The target was a DUF3892 domain-containing protein from Actinomycetes.

Target sequence: MAEYEIVCTVQTGCTAGGHILAVGRGGDVLRVDDVYTSMDNGDRYFTDADGRKAYVRKWACTCGVGTLKSAADATLRNNLDSLPLCG

Starting minibinder sequence: SEELRILLNKLNKGEKMSIEEQIRLLKLIAESPLMKIFRDDLREIIADMEALVKENGIEGLSKEQRKEIKDIVKEQAIFFQIKEAEALANQ

The two are predicted to dock like this:
């Protein structure tokens, strides 16, 4: 059981405007499905902006697919959207 | 449930919803079988919302906090209704 920092994202367009398709951790890029499986196995994912750590949650996109969200509390924007694109 | 349907209809018609009604709707959505994948994560964000209300009171929530609650509840209600429609089409 490990903790991974997400440092970049891969986003895609959808009927809701877009969502996260994949994330980068420690030199690897993982698709959301693989992150879900990893989380189900007890691994945790987080973002860290200037020492402000926020854990990643599974999230439902309004286009009908599962994606990821990172927020420190209920009223924050998705911190994952502020990360650079992978690549 | 009857309560879920009433609150969803209120949201869909654009009627004003109190913070309490919005949180209640999200709770009902989270416990639906259709939202099983997201249930634990929805419960966590609901707990965060309730903690904000307990700490600040309804009157003490900022405009930005109110907007984020509204946006989250609307997003999850839309996703839920898409899944309901898909389930009905597959009967």
């Amino acid at each position: 059981m490990a903790e991974y920092e997400i440092v970049c994202t891969v986003q895609t367009g959808c009927t809701a405007g877009g969502h996260i398709l994949a994330v980068g951790r420690g030199g690897d890029v993982l698709r959301v499905d693989d992150v879900y499986t990893s989380m189900d196995n007890g691994d945790r994912y987080f973002t860290d902006a200037d020492g402000r750590k926020a854990y990643v949650r599974k999230w439902a996109c309004t286009c009908g697919v599962g994606t990821l969200k990172s927020a420190a509390d209920a009223t924050l924007r998705n911190n994952l959207d502020s990360l650079p694109l992978c690549g | 449930s009857e309560e879920l349907r009433i609150l969803l209809n209120k949201l869909n018609k654009g009627e004003k919803m109190s913070i309490e009604e919005q949180i209640r709707l999200l709770k009902l959505i989270a416990e639906s079988p259709l939202m099983k994948i997201f249930r634990d994560d929805l419960r966590e964000i609901i707990a965060d919302m309730e903690a904000l209300v307990k700490e600040n009171g309804i009157e003490g929530l900022s405009k930005e906090q109110r907007k984020e609650i509204k946006d989250i509840v609307k997003e999850q209600a839309i996703f839920f209704q898409i899944k309901e429609a898909e389930a009905l089409a597959n009967q």

All structures were computed, and each verdict on binding came from a predicted interface score, not a measurement.

The first mutant changed binder Phe79 to Tyr, in helix 4, and scored about level with the starting design, which remained the template. Either ring lay against target Ala60 and Gly64, so the added hydroxyl seemed to be tolerated without contributing much.

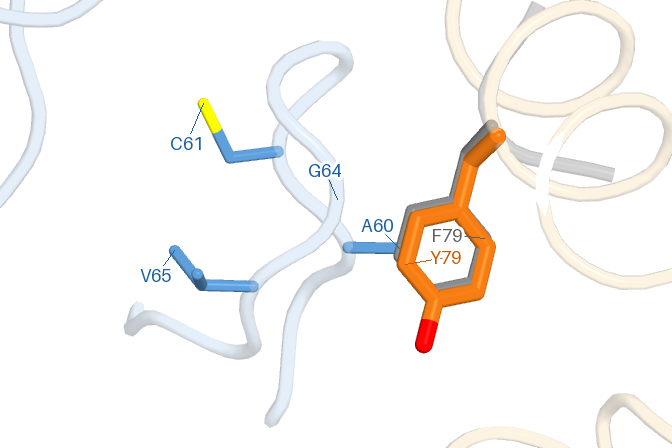
Phe79 to Tyr beside target Ala60 and Gly64, with the old side chain gray, the new one orange and target residues blue. These views use one predicted model apiece and draw its polar contacts as dashes; the discussion ignores those that don't recur across predictions.

Changing Asp41 to Ala, in helix 3, gave an inferior score. The aspartate had rested against target Arg57 and Lys58 and hydrogen-bonded to the Lys58 backbone. Alanine offers neither a charge nor a side-chain hydrogen bond, which may explain why the mutant could not be placed reliably.

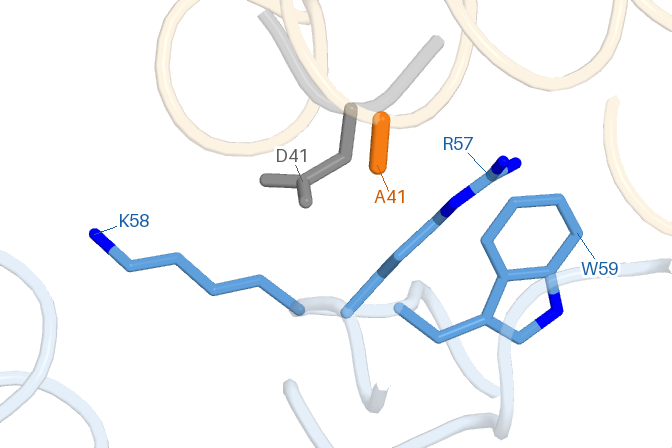
Asp41 to Ala near target Arg57, Lys58 and Trp59.

Asp48 to Glu, also in helix 3, was superior by the score and became the template. Both acids formed a salt bridge with target Arg57, but the longer glutamate perhaps reached it more comfortably. Elsewhere, binder Phe79 gained contact with target Val65, while binder Leu42 lost touch with target Trp59.

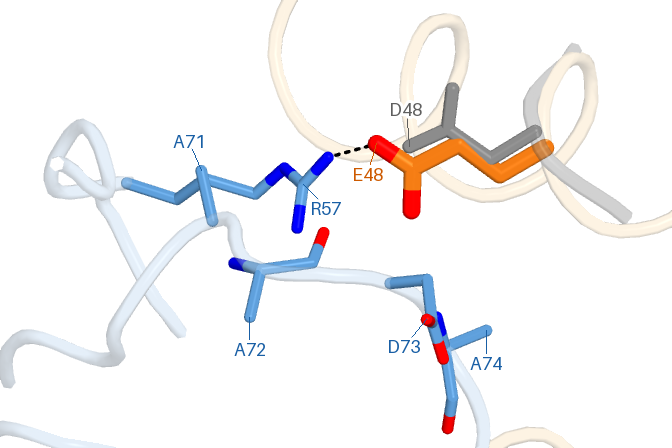
Asp48 to Glu with target Arg57 and Ala71 through Ala74.

Ile37 to Glu together with Ile72 to Leu scored far below the template. In helix 4, leucine kept isoleucine's contact with target Trp59. In helix 3, Glu37 still met target Tyr36 and added a salt bridge to Lys58, but sat close to the target's Asp40. Repulsion between the acids may have outweighed the new bridge, though neither change was tested alone.

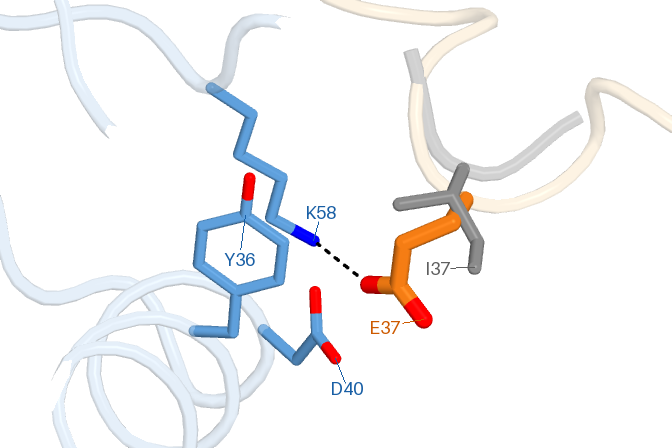
Ile37 to Glu among target Tyr36, Asp40 and Lys58.

The next mutant combined Glu44 to Asp with Ile82 to Phe and was inferior by the score. The shorter acid in helix 3 lost its salt bridge to target Arg57. In helix 4, Phe82 settled against target Gly64, which isoleucine had only grazed, but binder Lys83 lost its hydrogen bond to that glycine's backbone. Either loss could have mattered.

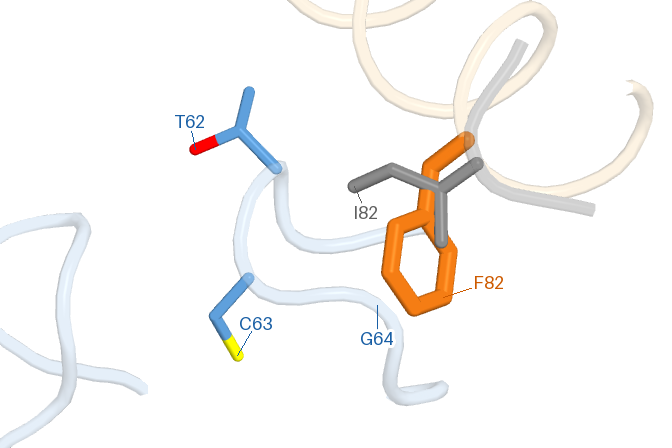
Ile82 to Phe beside target Thr62, Cys63 and Gly64.

With Ile37 to Gln and Glu48 to Tyr, the score was far inferior. No dependable binding arrangement emerged. The template had used Ile37 to cover target Tyr36 and Glu48 to pair with target Arg57, so giving up both a hydrophobic side chain and a complementary charge was plausibly costly.

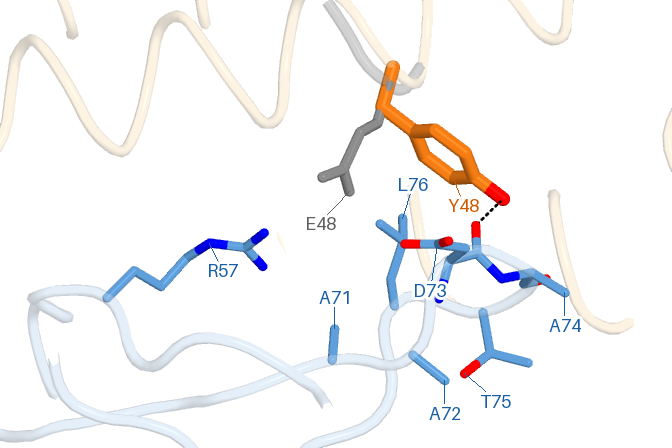
Glu48 to Tyr with target Arg57 and Ala71 through Leu76.

Ile82 to His, made alone, proved inferior to the template. Like isoleucine, histidine only brushed the target loop at Cys63 and Gly64, and the bond from binder Lys83 to target Gly64 disappeared again. This suggested that a ring at position 82 disturbed its neighbor.

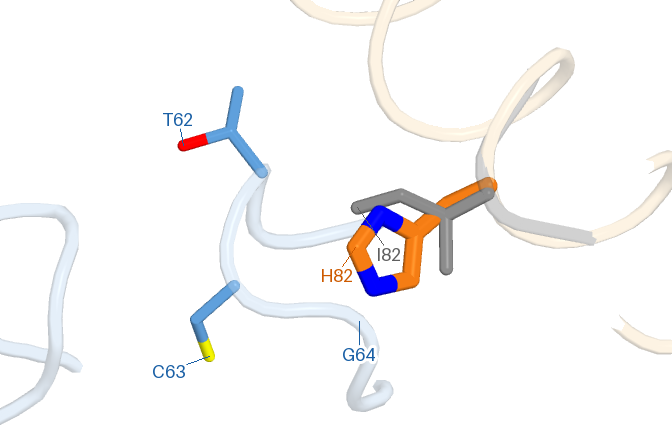
Ile82 to His near target Thr62, Cys63 and Gly64.

Changing Ile78 to Tyr, in helix 4, produced an inferior score as well. Isoleucine had sat against target Thr62, whereas tyrosine scarcely met it. The large ring apparently fitted this spot poorly, and a new contact between binder Glu75 and target Trp59 did not compensate.

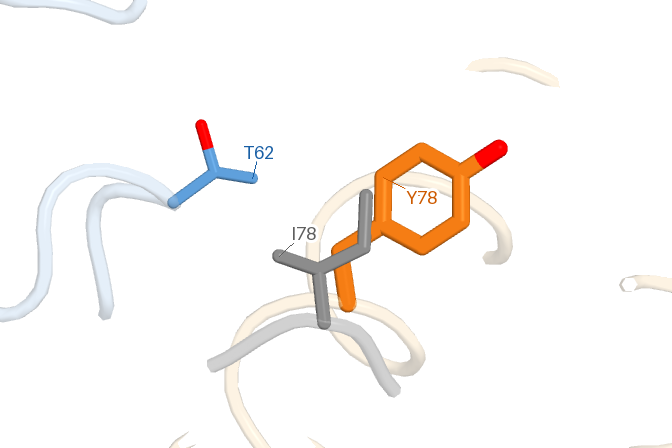
Ile78 to Tyr next to target Thr62.

Lys83 to His, in helix 4, was far inferior by the score. The model found no convincing placement for this mutant. Lysine's long, flexible chain had carried an amine to the backbone of target Gly64, a reach that the shorter, stiffer histidine probably could not match.

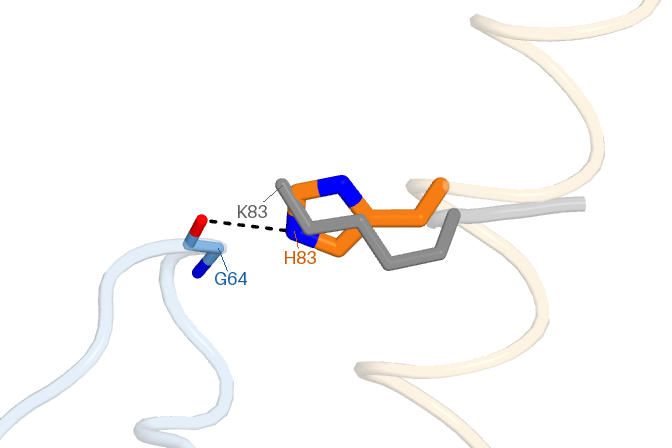
Lys83 to His beside target Gly64.

Glu68 to Tyr and Phe79 to Tyr, both in helix 4, earned a superior score and were carried forward. Glu68 had only skimmed target Thr75, but Tyr68 lay against target Ala72 and Leu76, nonpolar partners suited to a ring. Tyr79 kept the contacts with target Ala60, Gly64 and Val65. Since that change had been neutral earlier, Tyr68 was the likelier source of the gain.

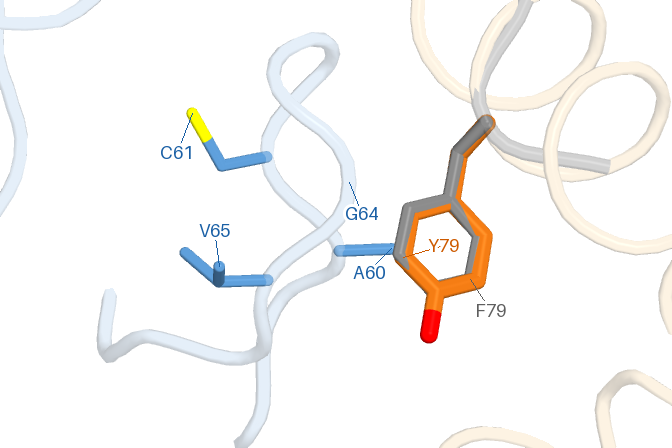
Phe79 to Tyr with target Ala60, Gly64 and Val65.

The mutant with Ile82 to Gln was superior by the score and took over as the template. A simple contact with target Gly64 gave way to a hydrogen bond with the backbone of target Thr62, although binder Tyr79 lost contact with target Val65. The flexible amide seemed to suit the loop's exposed backbone while leaving binder Lys83 bonded.

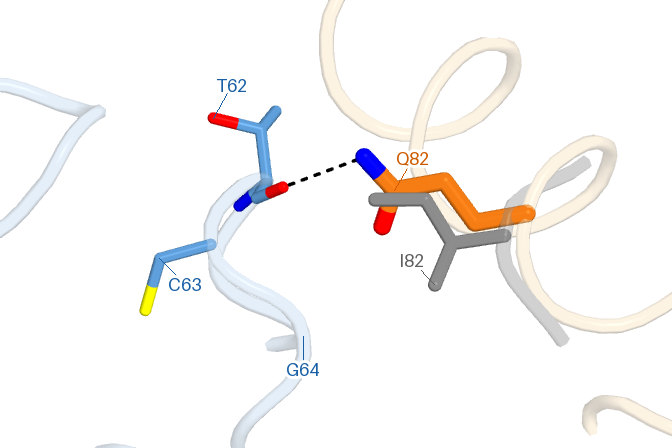
Ile82 to Gln alongside target Thr62, Cys63 and Gly64.

Pairing Phe38 to Tyr with Gln82 to Lys led to an inferior score. In helix 3, Tyr38 retained phenylalanine's contacts with target Tyr36, Lys58, Trp59 and Ala60 but lost Gly66. Lys82 still bonded to target Thr62, yet binder Lys83 let go of target Gly64. A poorly accommodated hydroxyl or the adjacent positive charges might have been responsible.

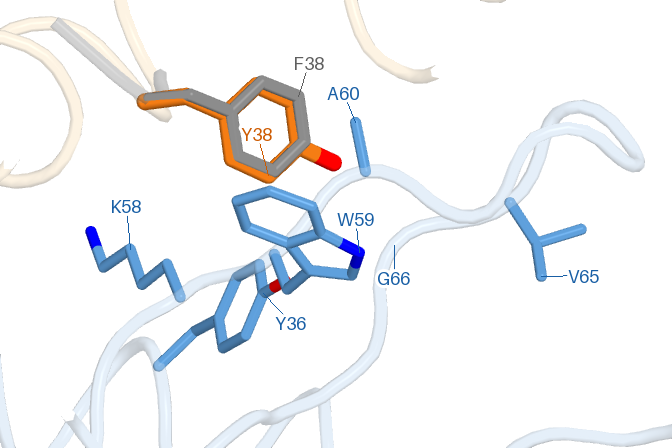
Phe38 to Tyr amid target Tyr36, Lys58, Trp59, Ala60 and Gly66.

Phe38 to Glu with Ile72 to Trp scored far below the template, and its position on the target was uncertain. The first change put a charge where a ring had nestled between target Tyr36 and the strand residues around Trp59. The second added bulk where isoleucine had met Trp59. Either could have disrupted the fit.

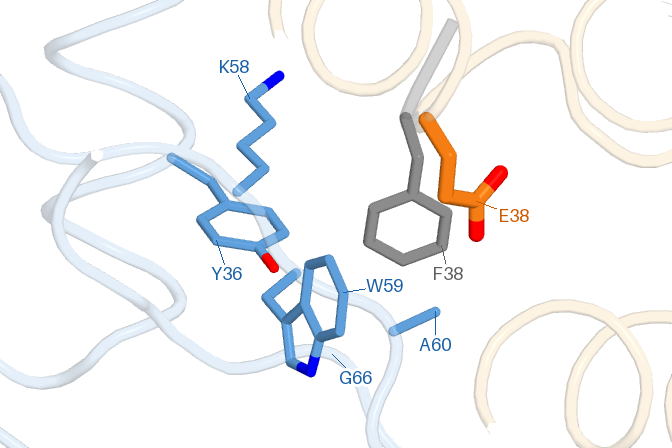
Phe38 to Glu, overlaid on the earlier design's pose, near target Tyr36, Trp59 and Gly66.

For Asp41 to Tyr combined with Tyr79 to Val, the score was again far inferior, with no trustworthy complex to inspect. The mutant lacked both the acid that had bonded to target Lys58 and the ring that had covered target Ala60 and Gly64, so it probably weakened the hold of both helices.

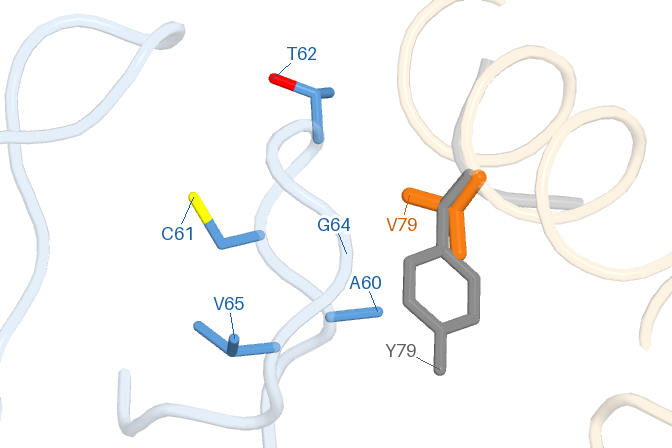
Tyr79 to Val near target Ala60, Thr62 and Gly64.

Asp41 to Ser was inferior by the score. Serine preserved the hydrogen bond to the target's Lys58 backbone and the contact with Arg57, but no longer lay closely against Lys58. The bond alone thus appeared insufficient. Aspartate's negative charge beside these basic residues may have mattered too, since alanine and tyrosine also lacked it.

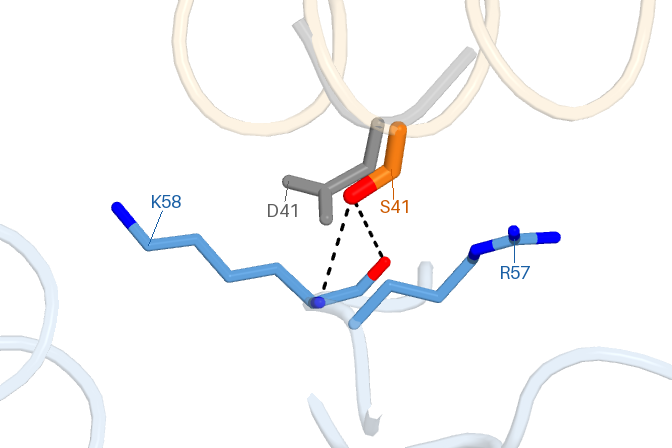
Asp41 to Ser beside target Arg57 and Lys58.

Ile45 to Val, in helix 3, and Ile78 to Glu together gave a superior score, and both entered the template. Val45 still touched target Arg57 and Trp59, and Glu78 still touched target Thr62. Around Trp59, binder Leu42 regained contact and binder Glu75 formed a hydrogen bond. The smaller valine may have let the helices settle around that ring, but the credit could not be assigned to either change.

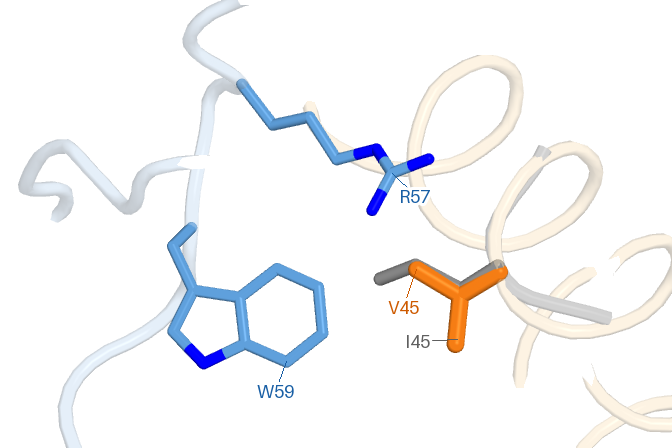
Ile45 to Val next to target Arg57 and Trp59.

Changing Gln76 to Tyr, in helix 4, left the mutant far inferior by the score and without a credible placement. Glutamine had lain against target Trp59 while hydrogen-bonding to the Ala60 backbone. A bulky, rigid ring presumably could not do both in the same space.

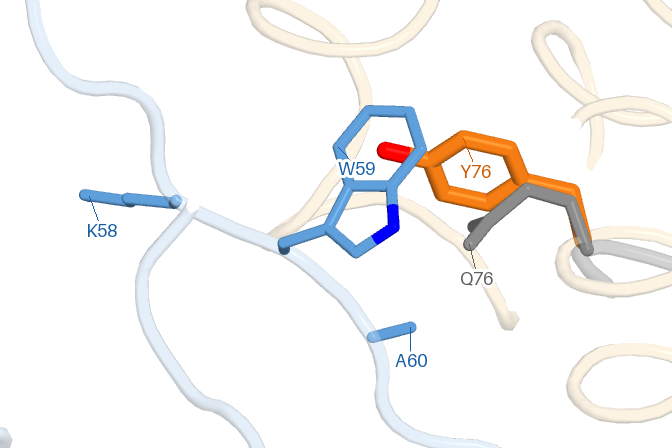
Gln76 to Tyr, overlaid on the earlier design's pose, with target Lys58, Trp59 and Ala60.

Lys83 to Asn received an inferior score. Asparagine made no lasting contact with the target, so the bond to target Gly64 vanished, as did the one from binder Gln82 to target Thr62. As with histidine, polarity without lysine's length and charge seemed inadequate.

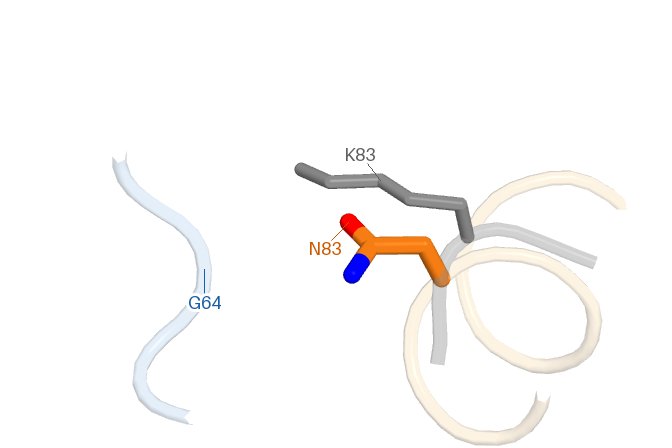
Lys83 to Asn near target Gly64.

The mutant carrying Tyr79 to Lys was far inferior to the template, and no reliable complex was predicted. Tyrosine, like phenylalanine before it, had presented a flat face to the target's small Ala60 and Gly64. A slender, charged side chain was probably a poor substitute.

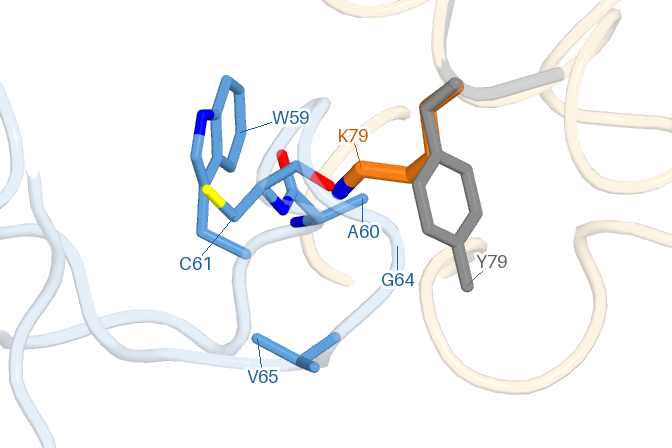
Tyr79 to Lys, overlaid on the earlier design's pose, with target Trp59, Ala60 and Gly64.

The best design carried Ile45 to Val, Asp48 to Glu, Glu68 to Tyr, Ile78 to Glu, Phe79 to Tyr and Ile82 to Gln. It was far superior to the start by the score, and its interface was predicted with confidence.

Final sequence: SEELRILLNKLNKGEKMSIEEQIRLLKLIAESPLMKIFRDDLREVIAEMEALVKENGIEGLSKEQRKYIKDIVKEQAEYFQQKEAEALANQ

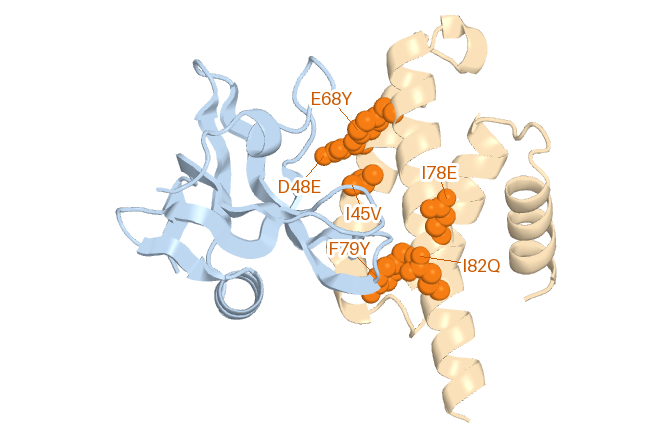
The final complex, with the target pale blue, the binder pale orange and side chains that differ from the start as orange spheres.

Overall, the predictions favored a binder whose helices 3 and 4 engaged the target strand around Trp59 and the loop after it. On helix 3, they favored hydrophobic Ile37 and Phe38 against target Tyr36, Asp41 at the target's Lys58 backbone, and long acids at 44 and 48 for target Arg57. Aliphatic side chains at binder positions 42, 45 and 72 lined target Trp59.

On helix 4, they favored an aromatic ring at 79 and probably tyrosine at 68, with glutamates fitting at 75 and 78. Long polar side chains suited the target's backbone: binder Gln76, Gln82 and Lys83 bonded to target Ala60, Thr62 and Gly64, respectively. The predictions disfavored replacing binder Asp41, shortening Lys83, removing the ring at 79 and adding rings at 76, 78 or 82. Less certainly, because the evidence came from paired changes, they also disfavored more polar residues at 37 and 38 and the loss of either salt bridge to target Arg57.